Side-chain changes in a nanobody against a bacterial PqqD family protein

The surface that the nanobody covered on its target, a bacterial PqqD family protein, consisted of an exposed strand edge and the helices beside it. The strand offered backbone hydrogen bonds, while strand and helices together formed a hydrophobic patch bordered by charged side chains. All structures and outcomes described here were computed, and none was checked by experiment.

The target sequence: MTGTLSLRSTVVAGEGQVSSDIGGEVAILDLKAGTYYGLEGIGARVWELIQQPRRVCEIRDALLEEYEVEPGRCERDLLALFRRMSDEGLVEIRN

The starting nanobody: QVQLVESGGGLVQPGRSLRLSCAASGYTVSDAYNAWYRQAPGKQRELVASIDTLSYRKYADSVKGRFTISRDNGKNTVYLQMNSLKPEDTAVYYCNVQEFRYWGQGTQVTVSS

Folding the sequences together gives this model.
């Protein structure tokens, strides 16, 4: 995994998990660890967007267009989310 | 001033449900990383469930499919819905806000026949 996560970074969902979307909620099962994760709302949309490699700034711009959120908060929350997901092995970050 | 007030613990039979509540003041629950931890006698405190500002939820393997973390922004409250309770779930449950390093007082959950 690479070091610094930024708006220029590219993020994609990692391998080794399965996910499903049921009624707008996303469930993710890490096949090796058995750990369970859930996403809804904006988080579920983010997961959909990173099924293909995407830059964080592109994800931010899509969310700002689709949701009524403050840009600075959106950036902060999005970077925090990806940092957590990367630490948990759910995403790959490419710089 | 940040305060966390936990409630909803008690003594229940295996297979039953409880809902824990963490009423927060001094911050907005949707702006923070909220978590539930538990500590059984003689064990270290362990993460049970967490929810971030984008509703990214994580659950310990031992509770997956049985527990759900949620929040109600209107009541500024974080919940832990605990279904299909087992004796192994017996512990003191603590609410936590990572950004402020605040902990609630804990609420006892005892699952016994």
């Amino acid at each position: 995994m690479t070091g610094t996560l930024s708006l220029r970074s590219t993020v994609v969902a990692g391998e080794g998990q399965v996910s499903s979307d049921i009624g707008g909620e996303v469930a993710i099962l890490d096949l090796k660890a058995g750990t369970y994760y859930g996403l809804e709302g904006i988080g579920a949309r983010v997961w959909e967007l990173i099924q293909q490699p995407r830059r964080v700034c592109e994800i931010r711009d899509a969310l700002l267009e689709e949701y009524e959120v403050e840009p600075g908060r959106c950036e902060r929350d999005l970077l925090a989310l990806f940092r957590r997901m990367s630490d948990e092995g759910l995403v790959e970050i490419r710089n | 001033q940040v305060q966390l007030v936990e409630s909803g613990g008690g003594l229940v039979q295996p297979g039953r449900s409880l809902r824990l509540s963490c009423a927060a003041s001094g911050y907005t629950v949707s702006d923070a990383y909220n978590a539930w931890y538990r500590q059984a006698p003689g064990k270290q405190r362990e993460l049970v469930a967490s929810i971030d500002t984008l509703s990214y939820r994580k659950y310990a393997d031992s509770v997956k499919g049985r527990f759900t973390i949620s929040r109600d922004n209107g009541k500024n409250t974080v919940y832990l819905q605990m279904n299909s309770l087992k004796p192994e779930d017996t512990a003191v449950y603590y609410c936590n806000v990572q950004e402020f390093r605040y902990w609630g007082q804990g609420t006892q959950v005892t699952v016994s026949s």

Residues were numbered sequentially along each chain, not by an antibody scheme. The binder made most of its contacts through CDR2, where R57 and Y59 paired with the target strand, L54 and Y56 lay against the hydrophobic patch, and D52 and K58 formed salt bridges with target R84 and E88. Each variant was compared with the baseline, meaning the best design up to that point.

The predicted affinity of the Y33→Q variant came out behind that of the starting design. In CDR1, the tyrosine had rested against target R84, whereas with glutamine the binder could not be placed reliably. A flat ring can lie along an arginine, and a flexible amide was probably a poor substitute. Y33 stayed.

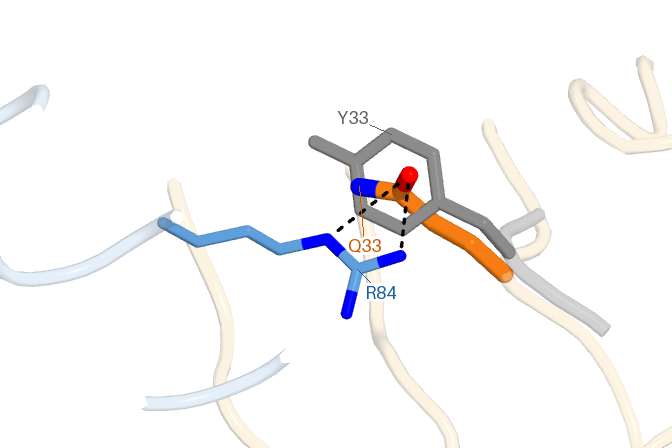
Binder change Y33→Q beside target R84, with the old side chain in gray, the new one in orange and the target in blue. These views use one predicted model apiece and draw its polar contacts as dashes; the discussion ignores those that don't recur across predictions.

The CDR2 change K58→L was predicted to weaken binding greatly and was discarded. Lysine had lain against target Y37 and formed a salt bridge with target E88, and the variant had no dependable binding position. Leucine offers hydrocarbon but no charge, so the missing ion pair was a likely part of the cost.

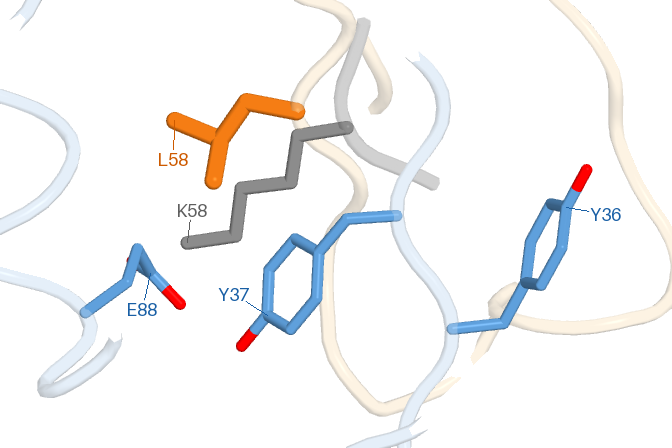
Binder change K58→L with target Y36, Y37 and E88.

The R57→M variant was modelled to bind more strongly than the baseline and took its place. Methionine gave up arginine's salt bridge with target E40 but kept the backbone hydrogen bond to target G38, and it lay along target G38, L39 and E40. Nearby, binder L54 and S55 gained backbone hydrogen bonds to target G43 and E40, respectively, and L54 reached target L78. Closer seating of the loop apparently outweighed the salt bridge.

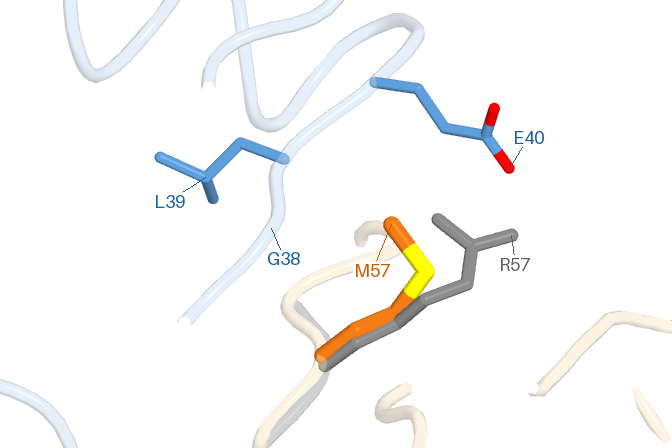
Binder change R57→M with target G38, L39 and E40.

When L54→N was applied to this new baseline, predicted binding fell sharply. Leucine had nestled among target I42, D77, L78 and L81, and with asparagine no clear binding arrangement emerged. The two side chains are similar in size, which suggested that a polar amide was ill suited to this largely hydrophobic site. Leucine was retained.

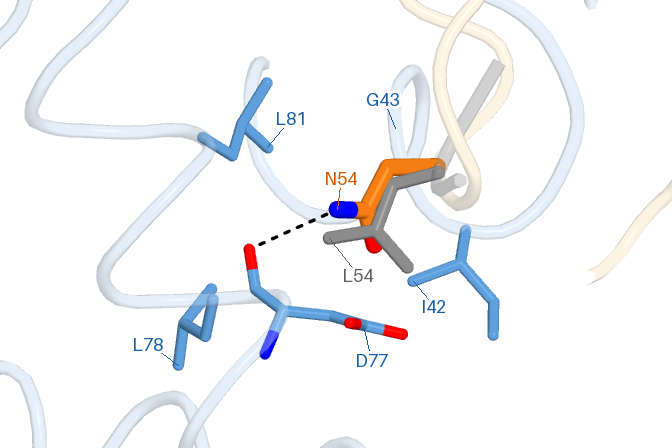
Binder change L54→N with target I42, G43, D77, L78 and L81.

The K58→R variant showed greatly reduced binding in the prediction and was set aside. Lysine had touched target T35 and Y37 while pairing with target E88. Arginine preserved the positive charge, yet the complex became uncertain. Charge alone was evidently insufficient, perhaps because the broad guanidinium group did not fit where lysine's small amine did.

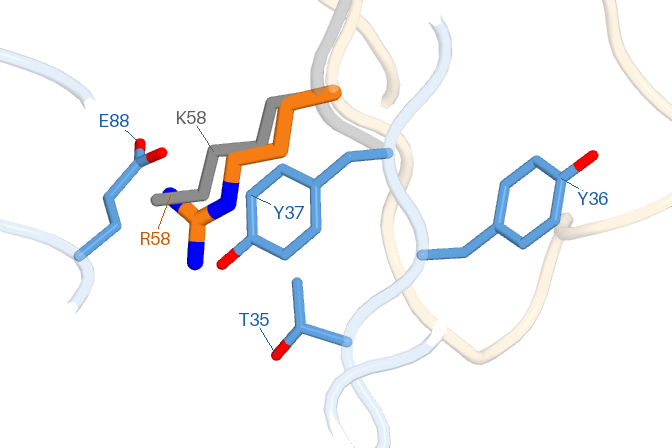
Binder change K58→R with target T35, Y36, Y37 and E88.

The T53→M variant was a keeper, predicted to bind the target better. In CDR2, threonine's hydrogen bond to target D77 gave way to methionine resting against the same residue, and binder D52 recovered close contact with target R84. The longer side chain may have covered the helix surface well enough to repay the lost bond. The baseline now carried T53→M/R57→M.

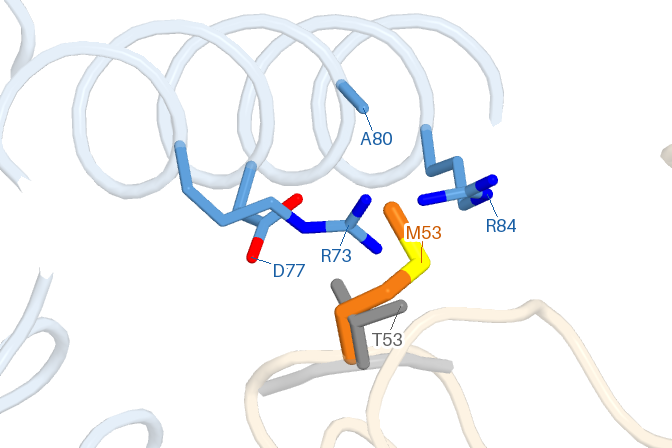
Binder change T53→M with target R73, D77, A80 and R84.

Set against that baseline, the computed affinity of the D31→E variant came out about even. The CDR1 aspartate at this stage simply touched target R73, and the longer glutamate added a salt bridge to it. Ion pairs at the rim of an interface compete with water and often yield little, which may have applied here. The change was not adopted.

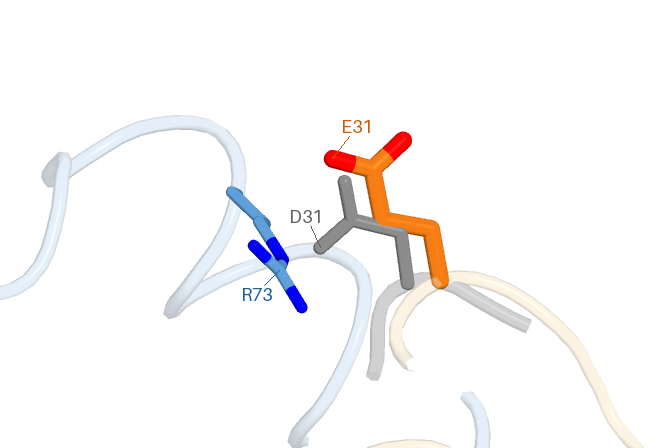
Binder change D31→E with target R73.

The CDR1 change Y33→H left predicted binding about as it was, so tyrosine remained. Histidine maintained the contact with target R84 and added a hydrogen bond to it. Taken with the glutamine result, this suggested that a smaller aromatic ring could do tyrosine's job, with no net benefit from the extra bond.

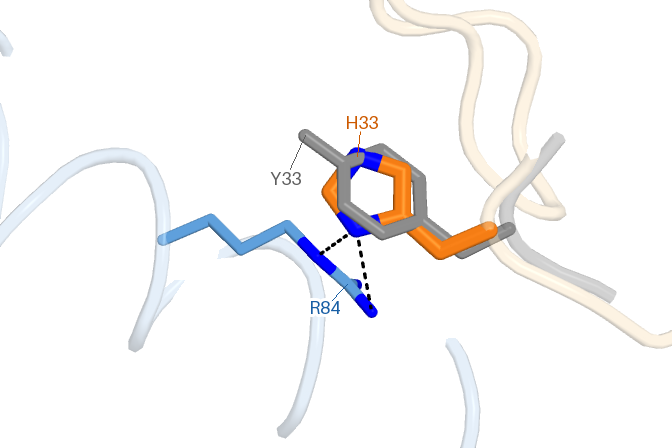
Binder change Y33→H with target R84.

The Y33→W variant was expected to bind less strongly than the baseline and was not kept. Tryptophan leaned on target R84 just as tyrosine had, so the contacts did not explain the loss. One reading of all the changes here was that the position preferred a single ring to either an amide or a bulky double ring.

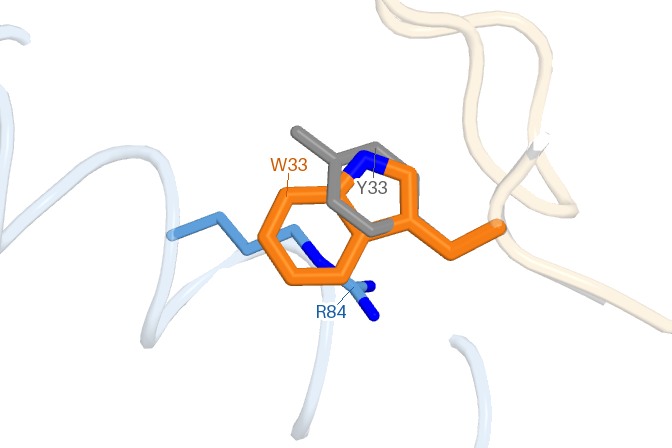
Binder change Y33→W with target R84.

With L54→V applied to the binder, computed binding dropped steeply, and the change was rejected. Leucine's contacts with target I42, D77, L78 and L81 gave way to an unsettled complex. Valine is hydrophobic too, but it is shorter and branches next to the backbone, so the site seemed to require leucine's reach and shape as well.

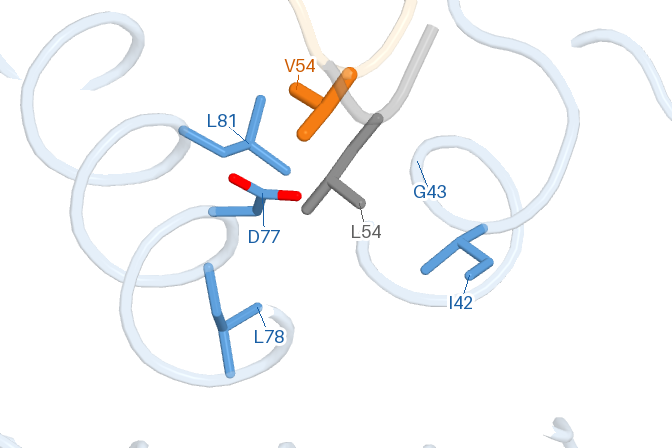
Binder change L54→V with target I42, G43, D77, L78 and L81.

The L54→N variant, now made with binder M53 present, again showed much poorer predicted binding and was dropped. As before, the binder had no reliable placement once leucine left its site between target I42 and L81. The neighboring methionine apparently did nothing to make a polar residue acceptable there.

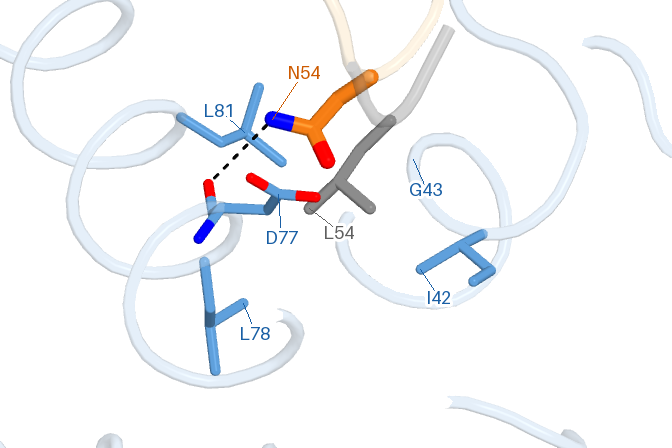
Binder change L54→N in the M53 background, with target I42, G43, D77, L78 and L81.

The M57→V variant was one to drop, with far weaker modelled binding. Valine retained the backbone hydrogen bond and contact with target G38 but no longer reached target L39 or E40. Binder S55 also lost its backbone bond to target E40. The short, branched side chain probably undid some of the close seating that had come with methionine.

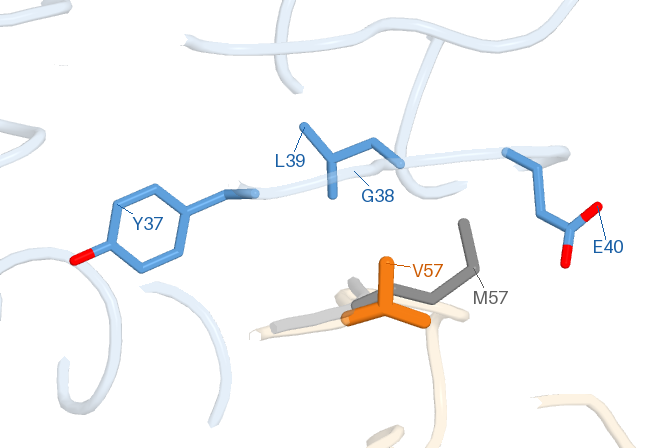
Binder change M57→V with target Y37, G38, L39 and E40.

The predicted affinity of the E99→W variant fell far behind the baseline, and glutamate stayed. This CDR3 residue had made no consistent contact with the target, yet tryptophan left the binder's placement in doubt. No lost contact accounted for this, although the added bulk or the missing charge could have acted indirectly.

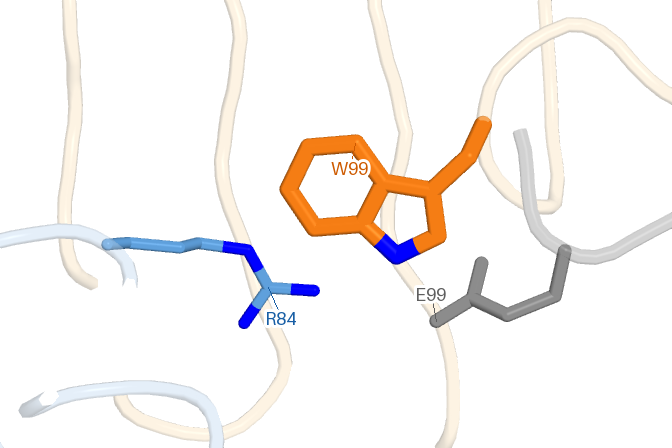
Binder change E99→W, laid onto the earlier design's pose, with target R84.

The CDR2 change K58→Y severely weakened computed binding and was discarded. Lysine had contacted target Y37 and paired with target E88, while the tyrosine variant gave no trustworthy arrangement. Together with leucine and arginine, this pointed to a need for both a slender chain and a compact positive tip.

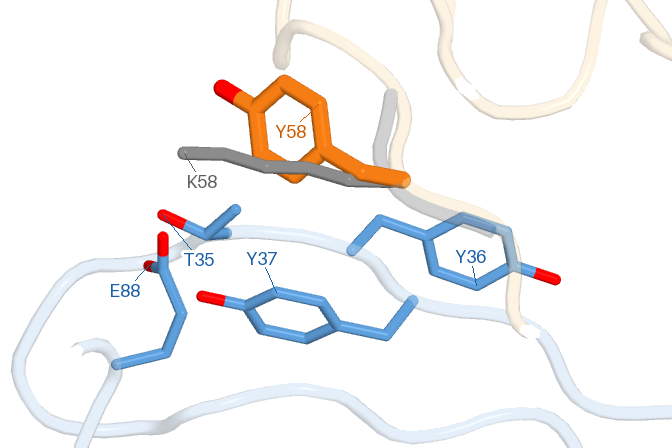
Binder change K58→Y, laid onto the earlier design's pose, with target T35, Y36, Y37 and E88.

The Y59→D variant was predicted to bind less strongly than the baseline and was not carried forward. Tyrosine had lain against target Y36 and shared a backbone hydrogen bond with it, whereas aspartate only grazed target T35 and Y36. The binder's framework residue K64 also lost contact with target Y36, and binder S55 lost its backbone bond to target E40. Aspartate is small and a poor strand former, so it plausibly loosened the pairing along the strand edge.

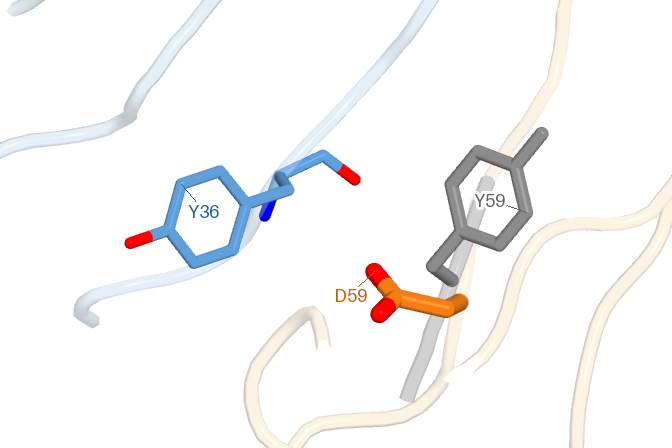
Binder change Y59→D with target Y36.

When M57→I was applied, modelled binding went down a long way, and methionine was retained. Isoleucine kept the backbone bond to target G38 and touched target G38 and E40, but it missed target L39. A new salt bridge between binder E99 and target R84 did not compensate. Arginine, valine and isoleucine all lacked methionine's contact with target L39, making it a likely part of methionine's advantage. Branching next to the backbone may have further penalized valine and isoleucine.

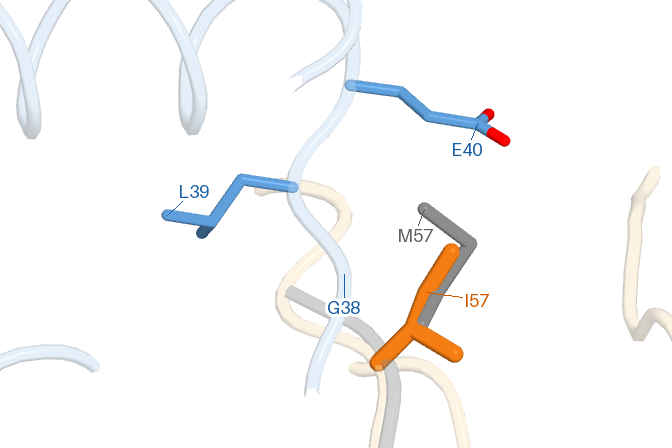
Binder change M57→I with target G38, L39 and E40.

The D52→S variant showed reduced predicted binding and was set aside. Aspartate had formed a salt bridge with target R84, while serine made no lasting contact. Binder Q98 picked up a hydrogen bond to that arginine, but binder L54 and S55 lost their backbone bonds to target G43 and E40. This salt bridge therefore seemed to help hold the CDR2 loop in position.

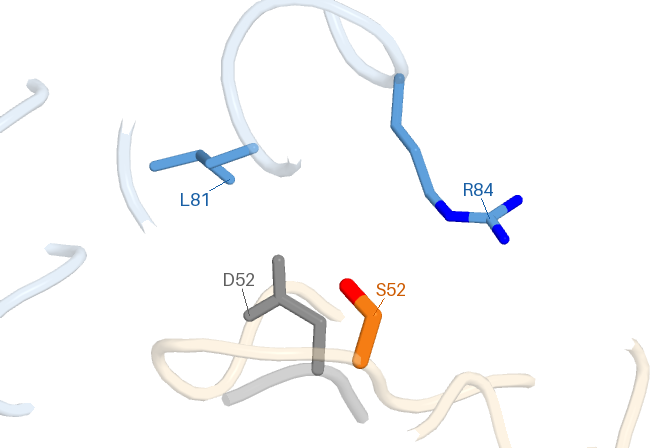
Binder change D52→S with target L81 and R84.

The L54→A variant was dropped, as it was computed to bind far worse. A methyl group could hardly span leucine's contacts with target I42, D77, L78 and L81, and no well-defined complex emerged. As with valine, the likely problem was an underfilled hydrophobic site.

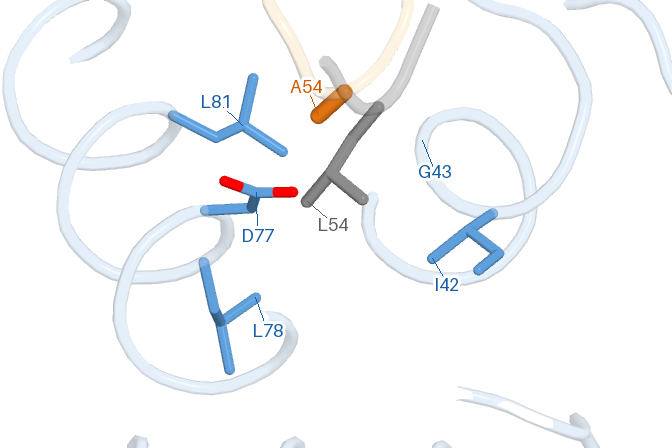
Binder change L54→A with target I42, G43, D77, L78 and L81.

The predicted affinity of the Y56→F variant came out ahead of the baseline, and the change was kept. Both rings contacted target Y37, L39, L81, R84, M85 and L90, so the contacts alone did not explain the gain. Tyrosine's hydrogen bond to target E88, present in the starting design, was already absent from the baseline. Removing a hydroxyl with no steady partner on the target may have lowered the cost of burying the ring in mostly hydrophobic surroundings.

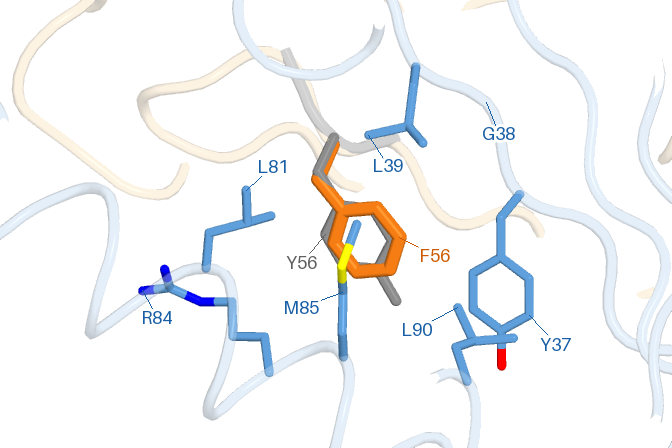
Binder change Y56→F with target Y37, L39, L81, R84, M85 and L90.

The best design overall carried T53→M/Y56→F/R57→M, all in CDR2. It was predicted to bind far better than the starting nanobody, although its modelled interface was only moderately certain.

The final sequence: QVQLVESGGGLVQPGRSLRLSCAASGYTVSDAYNAWYRQAPGKQRELVASIDMLSFMKYADSVKGRFTISRDNGKNTVYLQMNSLKPEDTAVYYCNVQEFRYWGQGTQVTVSS

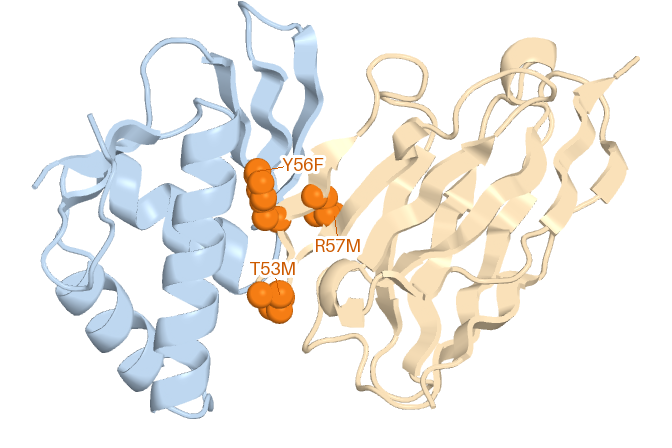
The whole final complex, with the target in pale blue, the binder in pale orange and the side chains of T53→M/Y56→F/R57→M as orange spheres.

Against this target, the predictions favored a binder whose CDR2 paired with the exposed strand while filling the hydrophobic patch beside it. The patch was best served by leucine at binder position 54 and phenylalanine at 56, with methionine at 53 against target D77. Along the strand, the predictions favored an unbranched methionine at binder position 57, reaching target L39, and tyrosine at 59 against target Y36. The charges worth preserving were binder K58 facing target E88 and binder D52 facing target R84, with a single ring, tyrosine or histidine, at binder position 33 beside that same arginine.

The binder changes to avoid were shorter or polar residues at 54, branching next to the backbone at 57, aspartate at 59, serine at 52, glutamine or tryptophan at 33, and tryptophan at 99. No replacement tried for K58 was tolerated, not even arginine. Extra polar bonds from CDR1 brought no predicted gain, and each change that was kept replaced a polar group in CDR2 with nonpolar surface while preserving the backbone pairing.